Designing a nanobody against a Streptomyces DUF4242 protein

The starting design is a nanobody (VHH) of 118 residues, with all three binding loops, CDR1 to CDR3, set against a DUF4242 domain-containing protein from Streptomyces. Every structure and binding outcome here is computed, and none is measured.

Target sequence, possibly one domain of the protein: MYLVHARLRTVPPAEVPDDLREAARTGLCPADGVEHLAVHPQSADLFTLGFYLLSDSLEEAEQHAESVCRRLLAARALPESRLLGVGVPLMPVSLPDRWADSR

Starting design: QVQLVEYGGGSVQAGGYLRLSCVASGSTFSDVPMGWYRQAPGKERELVASIFPLGNTKYADSVKGRFTISRDNAKNTVYLQMNSLKPEDTAVYYCAAFDDDTERFGYWGQGTQVTVSS

Structure prediction before any mutation:
Amino acid sequence: MYLVHARLRTVPPAEVPDDLREAARTGLCPADGVEHLAVHPQSADLFTLGFYLLSDSLEEAEQHAESVCRRLLAARALPESRLLGVGVPLMPVSLPDRWADSR
Amino acid sequence: QVQLVEYGGGSVQAGGYLRLSCVASGSTFSDVPMGWYRQAPGKERELVASIFPLGNTKYADSVKGRFTISRDNAKNTVYLQMNSLKPEDTAVYYCAAFDDDTERFGYWGQGTQVTVSS
Repeated sequence: MYLVHARLRTVPPAEVPDDLREAARTGLCPADGVEHLAVHPQSADLFTLGFYLLSDSLEEAEQHAESVCRRLLAARALPESRLLGVGVPLMPVSLPDRWADSR
Repeated sequence: QVQLVEYGGGSVQAGGYLRLSCVASGSTFSDVPMGWYRQAPGKERELVASIFPLGNTKYADSVKGRFTISRDNAKNTVYLQMNSLKPEDTAVYYCAAFDDDTERFGYWGQGTQVTVSS
């Protein structure tokens, strides 16, 4: 399991919609192969998508996340946006196998 | 704000079965991964099983083939069917919900005791 972040900025600059999470998740198809999609609004015009993927390598997971992200943009499941980049966050690839939470 | 409550714990003899349920309250249950953890006396909490929103499941090697995780999103409930129980399955079982903001399991129930006697 890989977690890949895709960072986006709305074009033209506009406030990220309140329904972004629901719209993005509704825009997914089973063929996209996304086990889970997290949505992180960061500022007025910036947001990050977290793609949880069963790809065979990190490189494949990054290519997979970019491909799905571009499909969602083309399908207008996301606000009109520029893809700034894809990458692995600080979290390791073995999620939700992480045990390190505060209790 | 997510709250989790476990049900279905108890005492059984080895070879028996139990079904745990975890009822979630909060707006994001169907949208996040869910899991069952357990902690035996003197041991660290360990992952038993997890289930993703798309339906992918993972199991600890010690429970594969004996335990089954499932979810009913209409009832905001996660289940753990525990078959062929062994004394080493004795533990407090915790339901957990994934927190998208921290990208880890971050919401926990109070736990339910499971005791398997030989």

Numbering is sequential along each chain, not an antibody scheme. Residues belong to the binder unless marked as the target's.

In CDR1, Asp31 rests against target Arg25 and Pro33 against target His36. In CDR2, Phe52, Pro53, Leu54 and Asn56 gather around target Glu35 and His36. In CDR3, Phe98 meets target Tyr52, Asp100 pairs with target Arg25, and Glu103 reaches target Leu3, His5 and His40.

Each step makes replacements in the template, the best design so far, and is compared with it.

1. Leu54 in CDR2 lies against target Glu35. Claim: the Leu54Ser variant is a better binder than the template. Agree or disagree? Prediction: Agree, it binds better and becomes the template. The pose shifts, Ser54 forms side-chain and backbone hydrogen bonds with target Glu35, and Asn56 also bonds to that glutamate. A small hydroxyl side chain probably suits this acidic spot better than a hydrocarbon does.

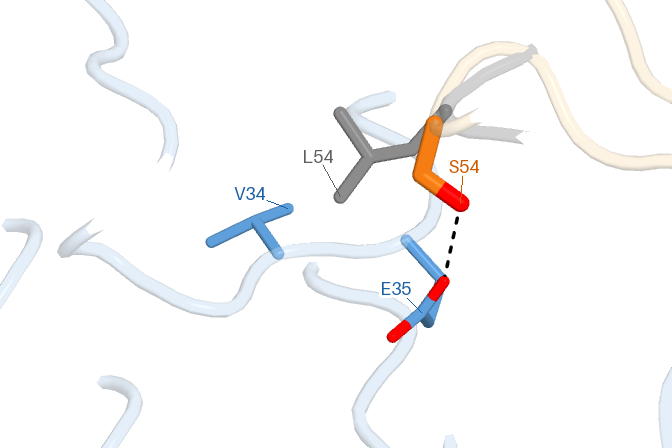
Leu54Ser beside target Val34 and Glu35, with the old side chain gray, the new one orange and target residues blue. Each close-up shows one of several predicted models, with close polar atoms joined by dashes; the description keeps to bonds found in a majority of the models.

2. Phe105 in CDR3 has no lasting contact with the target. Following Phe105Tyr, how does the binder compare with the template? Prediction: It binds comparably, and the template stays. The pose shifts, but tyrosine finds no consistent partner either, so its hydroxyl seems to add little.

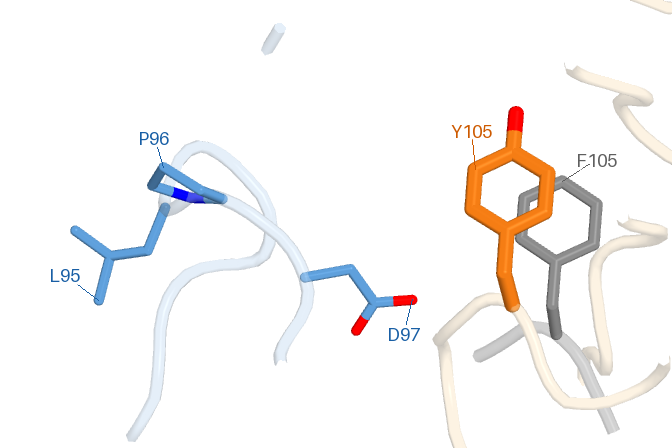
Phe105Tyr with target Leu95, Pro96 and Asp97.

3. Lys58 grazes target Leu95 and Pro96, and Arg104 touches target Ser102 near the like-charged target Arg98. Asp100 has a salt bridge to target Arg25. Suppose Lys58Ile, Asp100Glu and Arg104Lys are introduced. What happens to binding? Prediction: It weakens greatly. No reliable binding pose emerges, and this step alone cannot separate the three effects.

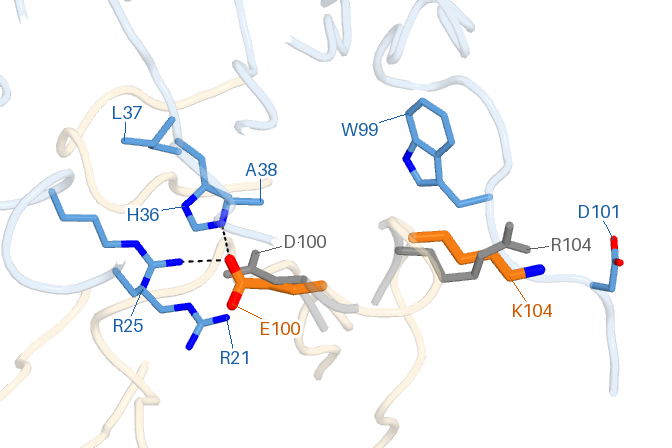
Asp100Glu and Arg104Lys with target Arg25, His36, Trp99 and Asp101.

4. Besides its salt bridge, Asp100 hydrogen-bonds to target His36 and touches target Ala38. Rate Asp100Glu alone: helps, hurts, or neutral? Prediction: Hurts badly, leaving the binder's placement uncertain. Glutamate keeps the charge but adds a methylene group, so the site appears to need aspartate's shorter reach. This replacement could by itself account for step 3.

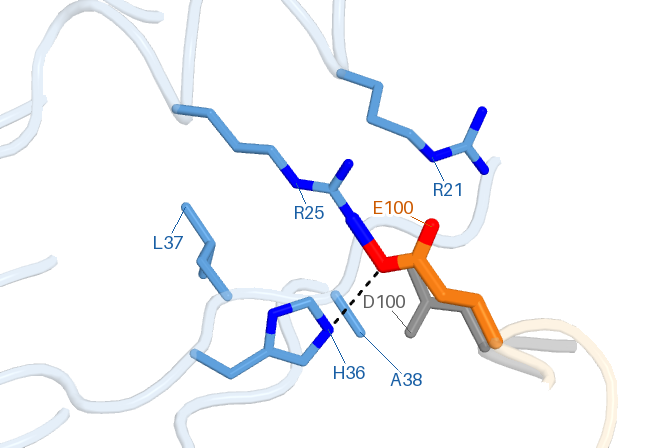
Asp100Glu with target Arg25, His36 and Ala38.

5. Phe98 in CDR3 leans on target Tyr52. If we swap in Phe98Asp, does the binder hold on any differently? Prediction: Yes, it loses much of its hold. There is no dependable pose to inspect, but a short, charged group is probably a poor substitute for a ring against an aromatic neighbour.

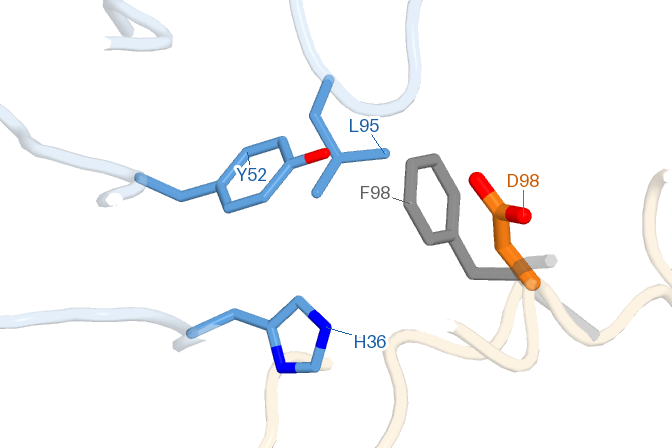
Phe98Asp with target His36, Tyr52 and Leu95.

6. In CDR3, Phe98 contacts target Tyr52, Asp101 brushes target His40, and Phe105 has no regular partner. Is combining Phe98Tyr, Asp101Gly and Phe105Met neutral for binding? Prediction: No, it is strongly detrimental, and no convincing complex results. A hydroxyl may fit poorly at 98, or glycine may loosen the loop, but neither is tested alone.

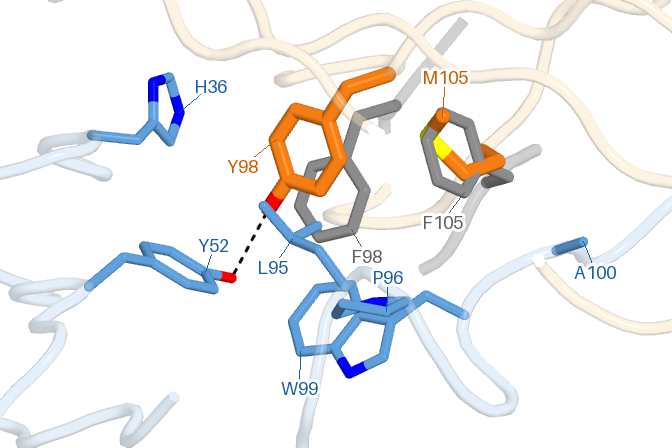
Phe98Tyr and Phe105Met with target His36, Tyr52 and Trp99.

7. Lys58 skims target Leu95 and Pro96, Phe98 meets target Tyr52, and Arg104 sits by target Arg98 and Ser102. Claim: Lys58Asp, Phe98Met and Arg104Glu together make a better binder. Agree or disagree? Prediction: Disagree; it binds worse. Asp58 gains a salt bridge to target Arg98, Met98 still meets target Tyr52, and Glu104 touches target Ser94. The pose shifts, and Asn56 loses its hydrogen bond to target Glu35. That loss, or the missing ring, may outweigh the improved charge pairing.

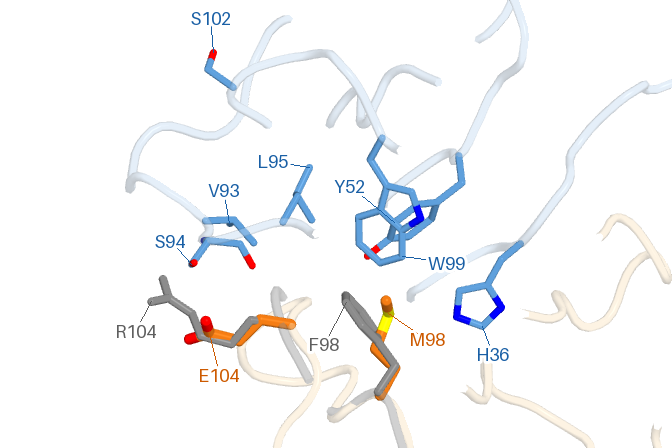
Phe98Met and Arg104Glu with target Tyr52, Ser94 and Ser102.

8. Pro33 in CDR1 sits against target His36. Following Pro33Arg, how does the binder compare with the template? Prediction: It binds far worse and cannot be placed with confidence. Compact, rigid proline may both shape the loop and fit a space too tight for arginine.

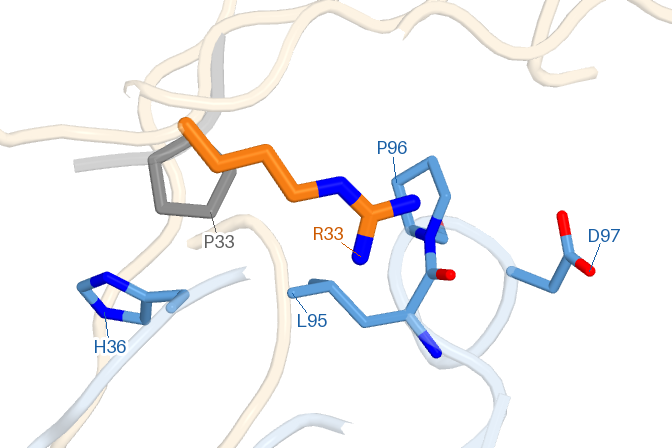
Pro33Arg with target His36, Leu95, Pro96 and Asp97.

9. Phe52 in CDR2 spans target Met1, Glu35 and Leu95. Suppose Phe52Leu is introduced. What happens to binding? Prediction: It weakens. Leucine keeps only the contact with target Glu35, suggesting that the ring's breadth matters beyond being nonpolar.

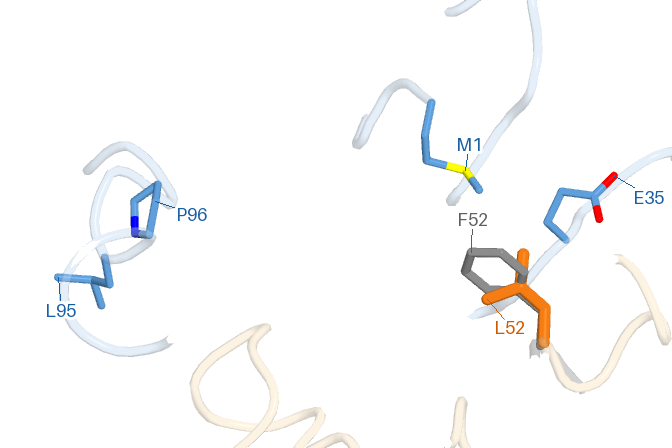
Phe52Leu with target Met1, Glu35 and Leu95.

10. Arg104 in CDR3 touches target Ser102, close to the positive charge of target Arg98. Rate Arg104Leu: helps, hurts, or neutral? Prediction: Hurts. Leucine settles against target Ser94 and Ala100 and removes the apparent repulsion, so the contacts do not explain the decline.

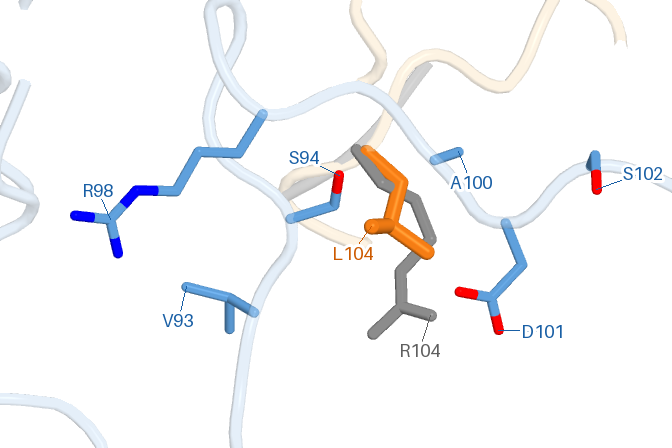
Arg104Leu with target Ser94, Arg98, Ala100 and Ser102.

11. Asp31 bonds through its backbone to target His36, Ser50 in CDR2 lacks a stable contact, and Asp100 engages target Arg25, His36 and Ala38. If we swap in Asp31Glu, Ser50Tyr and Asp100Tyr, does the binder hold on differently? Prediction: Yes, its hold falls sharply, with no trustworthy pose. Losing the short acid at 100 is a plausible cause, given step 4, though the other replacements may contribute.

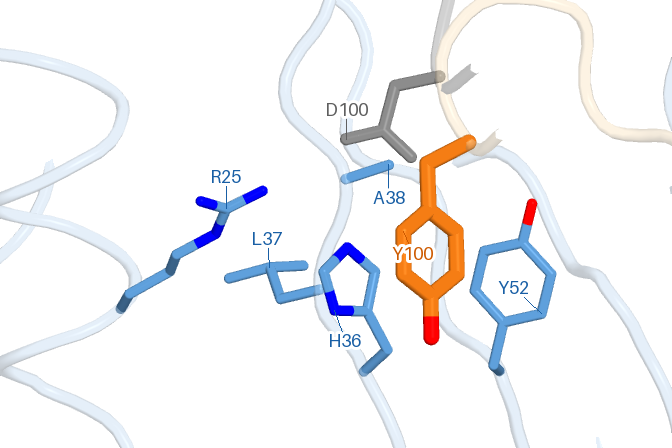
Asp100Tyr with target Arg25, His36 and Ala38.

12. Asp31 has its backbone bond to target His36, and Asn56 hydrogen-bonds to target Glu35. Is Asp31Leu with Asn56Tyr a neutral change? Prediction: No, it is beneficial, and both join the template. Leu31 keeps the backbone bond and rests on target Arg25, while Tyr56 covers target Met1, Glu35 and Leu54. In the shifted pose, Phe52 reaches target His36 and Ser54 adds a bond to the backbone of target Glu35. Broader packing probably helps, but neither replacement can be credited alone.

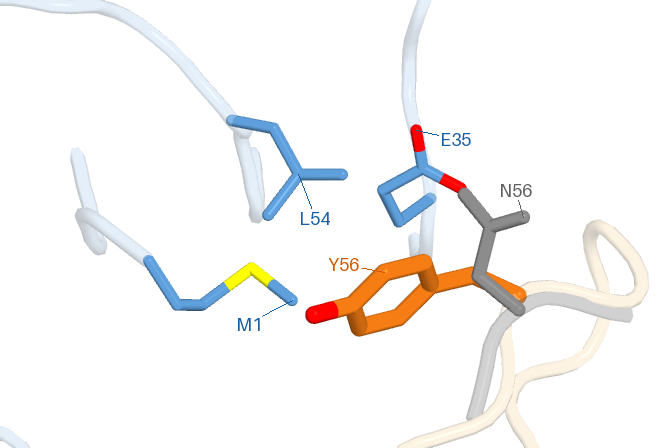
Asn56Tyr with target Met1, Glu35 and Leu54.

13. Phe52 now contacts target Met1, Glu35, His36 and Trp99. Glu103 touches target Leu3, hydrogen-bonds to target His5 and forms a salt bridge with target Arg98. Claim: Phe52Leu with Glu103Asp beats the template. Agree or disagree? Prediction: Disagree; it binds far worse. Leu52 retains only target Met1 and Trp99, Asp103 trades its partners for a hydrogen bond to target Tyr52, and Tyr56 leaves target Glu35. Both smaller side chains seem to lack the necessary reach.

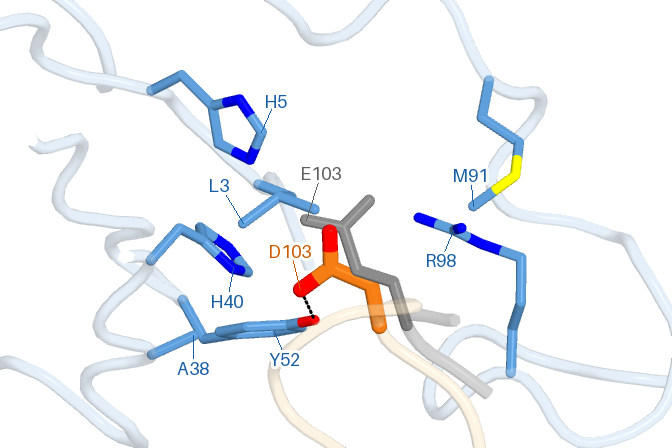
Glu103Asp with target Leu3, His5, Tyr52 and Arg98.

14. Phe52 lies among target Met1, Glu35, His36 and Trp99, while Lys58 now has no lasting contact. Following Phe52Arg and Lys58Tyr, how does the binder compare with the template? Prediction: It binds much worse, and its pose is uncertain. Losing the ring at 52 is a likely contributor, as in step 9, but Tyr58 may share the blame.

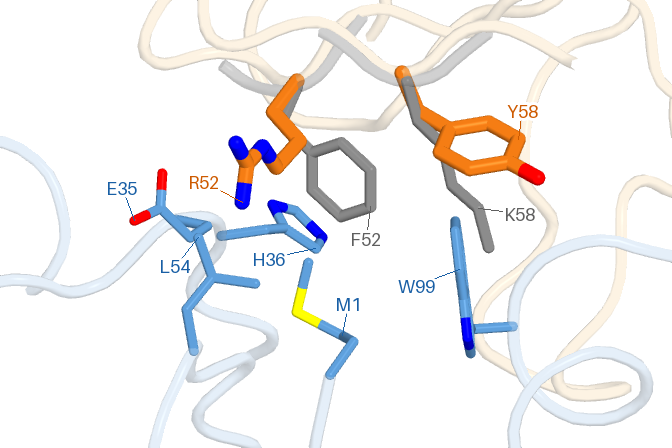
Phe52Arg and Lys58Tyr with target Met1, Glu35, His36 and Trp99.

15. In CDR2, Pro53 touches target His36, and Ser54 bonds to both the backbone and side chain of target Glu35. Suppose Pro53Ile and Ser54Thr are introduced. What happens to binding? Prediction: It weakens. The pose shifts, Ile53 only grazes target Glu35, and Tyr56 loses touch with it. Thr54 keeps a hydrogen bond to that glutamate but loses those to its backbone. The branched side chains may disturb the loop's close fit.

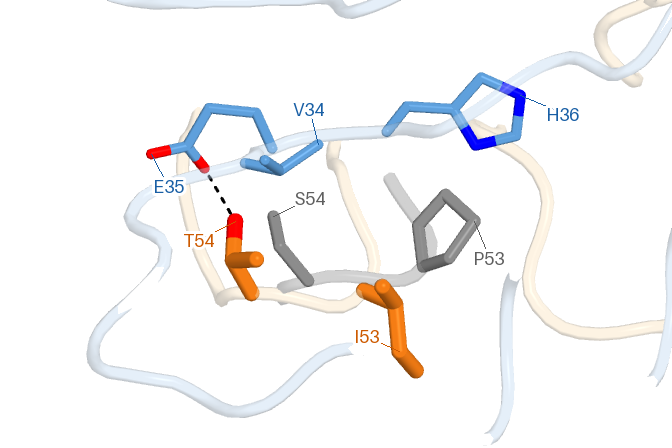
Pro53Ile and Ser54Thr with target Val34, Glu35 and His36.

16. Tyr56 covers target Met1, Glu35 and Leu54, Phe98 meets target Tyr52 and Trp99, and Asp100 pairs with target Arg25. Rate Tyr56Phe, Phe98Ala and Asp100Ser together: helps, hurts, or neutral? Prediction: Hurts severely, with no credible pose. Removing both the ring at 98 and the charge at 100 probably undermines CDR3, and the effect of Phe56 remains unknown.

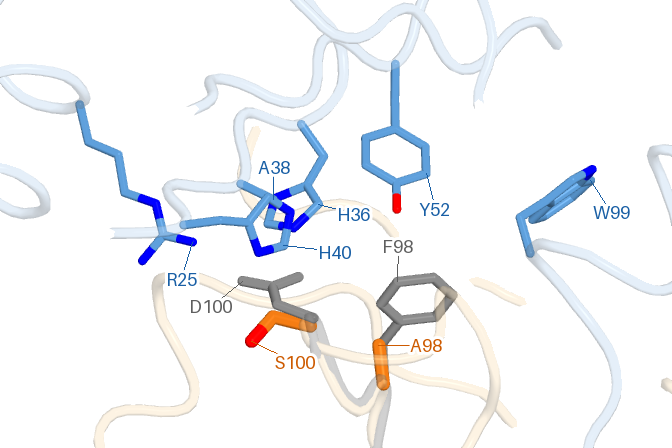
Phe98Ala and Asp100Ser with target Arg25, His36, Tyr52 and Trp99.

17. In CDR3, Asp101 brushes target His40, Thr102 has no regular partner, and Phe105 rests on target Trp99. If we swap in Asp101Phe, Thr102Lys and Phe105Tyr, does the binder hold on differently? Prediction: Yes, it holds on better, and all three join the template. Phe101 only skims target His40, Lys102 finds no stable partner, Tyr105 grazes target Asp101, and Phe52 loses target His36. These contacts do not explain the gain. Phe105Tyr alone is about neutral in step 2, but on a different template.

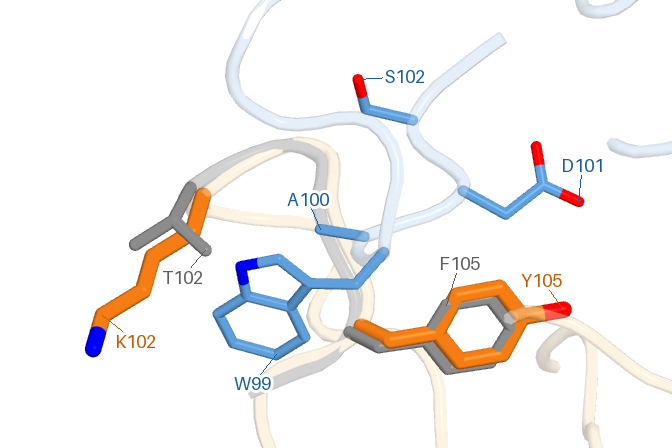
Thr102Lys and Phe105Tyr with target Trp99, Ala100, Asp101 and Ser102.

18. Lys58 has no lasting contact, Asp100 engages target Arg25, His36 and Ala38, and Glu103 meets target Leu3 and His5. Is combining Lys58Tyr, Asp100Trp and Glu103Phe neutral? Prediction: No, it is highly detrimental, and no reliable complex emerges. Bulky rings probably cannot replace the polar bonds of the two acids, though the effects are not separated.

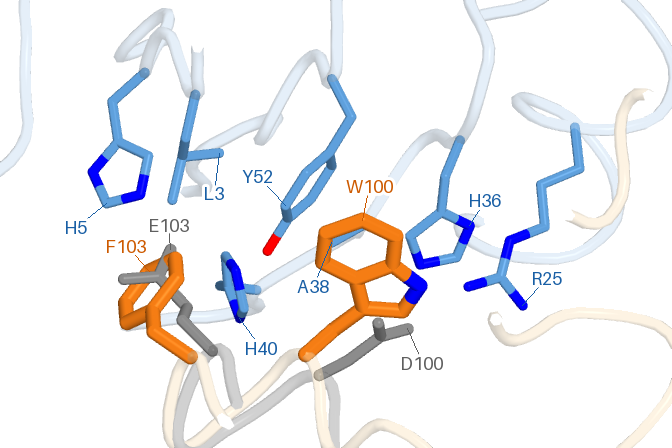
Asp100Trp and Glu103Phe with target Leu3, His5, Arg25 and His36.

19. Pro33 lies against target His36, while Glu103 touches target Leu3 and bonds to target His5. Claim: Pro33Leu with Glu103Asp makes a better binder. Agree or disagree? Prediction: Disagree; it binds far worse, without a dependable pose. An altered CDR1 shape and a shortened acid may both contribute, in keeping with steps 8 and 13.

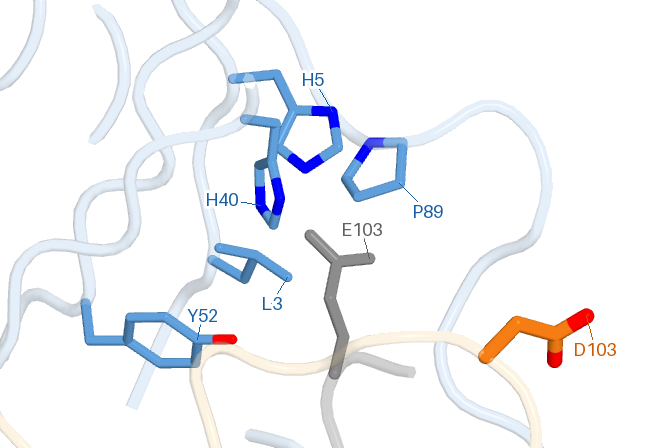
Glu103Asp with target Leu3, His5, His40 and Tyr52.

The best design comes from step 17 and carries Asp31Leu, Leu54Ser, Asn56Tyr, Asp101Phe, Thr102Lys and Phe105Tyr. It is predicted to bind far better than the starting design, with a confidently modelled interface.

Final design: QVQLVEYGGGSVQAGGYLRLSCVASGSTFSLVPMGWYRQAPGKERELVASIFPSGYTKYADSVKGRFTISRDNAKNTVYLQMNSLKPEDTAVYYCAAFDDFKERYGYWGQGTQVTVSS

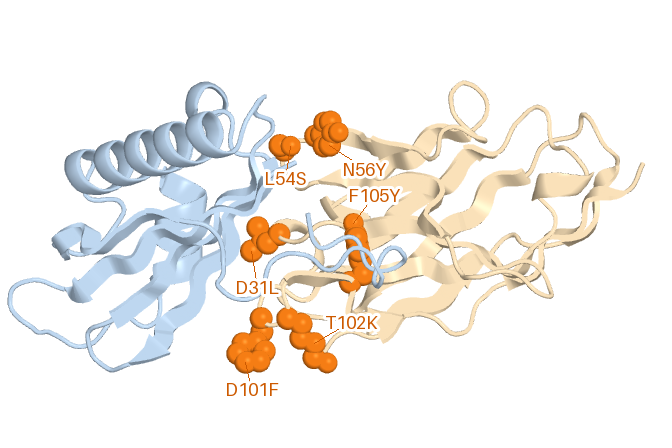
The final complex, with the target pale blue, the binder pale orange and side chains that differ from the start as orange spheres.

The predictions favor a binder that fits closely around target Glu35 and His36. That means a small hydrogen-bonding serine at 54, aromatic rings at 52 and 56 reaching target Met1, and prolines at 33 and 53 against target His36. Leu31 adds packing on target Arg25, although its benefit is seen only together with Tyr56.

In CDR3, they favor phenylalanine at 98 against target Tyr52, a short aspartate at 100 for target Arg25 and His36, and a longer glutamate at 103 for target Leu3 and His5. Phe101, Lys102 and Tyr105 are favored as a set, despite little direct contact.

They argue against exchanging aspartate and glutamate at 100, and probably at 103, against giving up the rings at 52 and 98, and against replacing the contacting prolines. Arg104 is also best kept, since removing its apparent charge clash brings no predicted gain.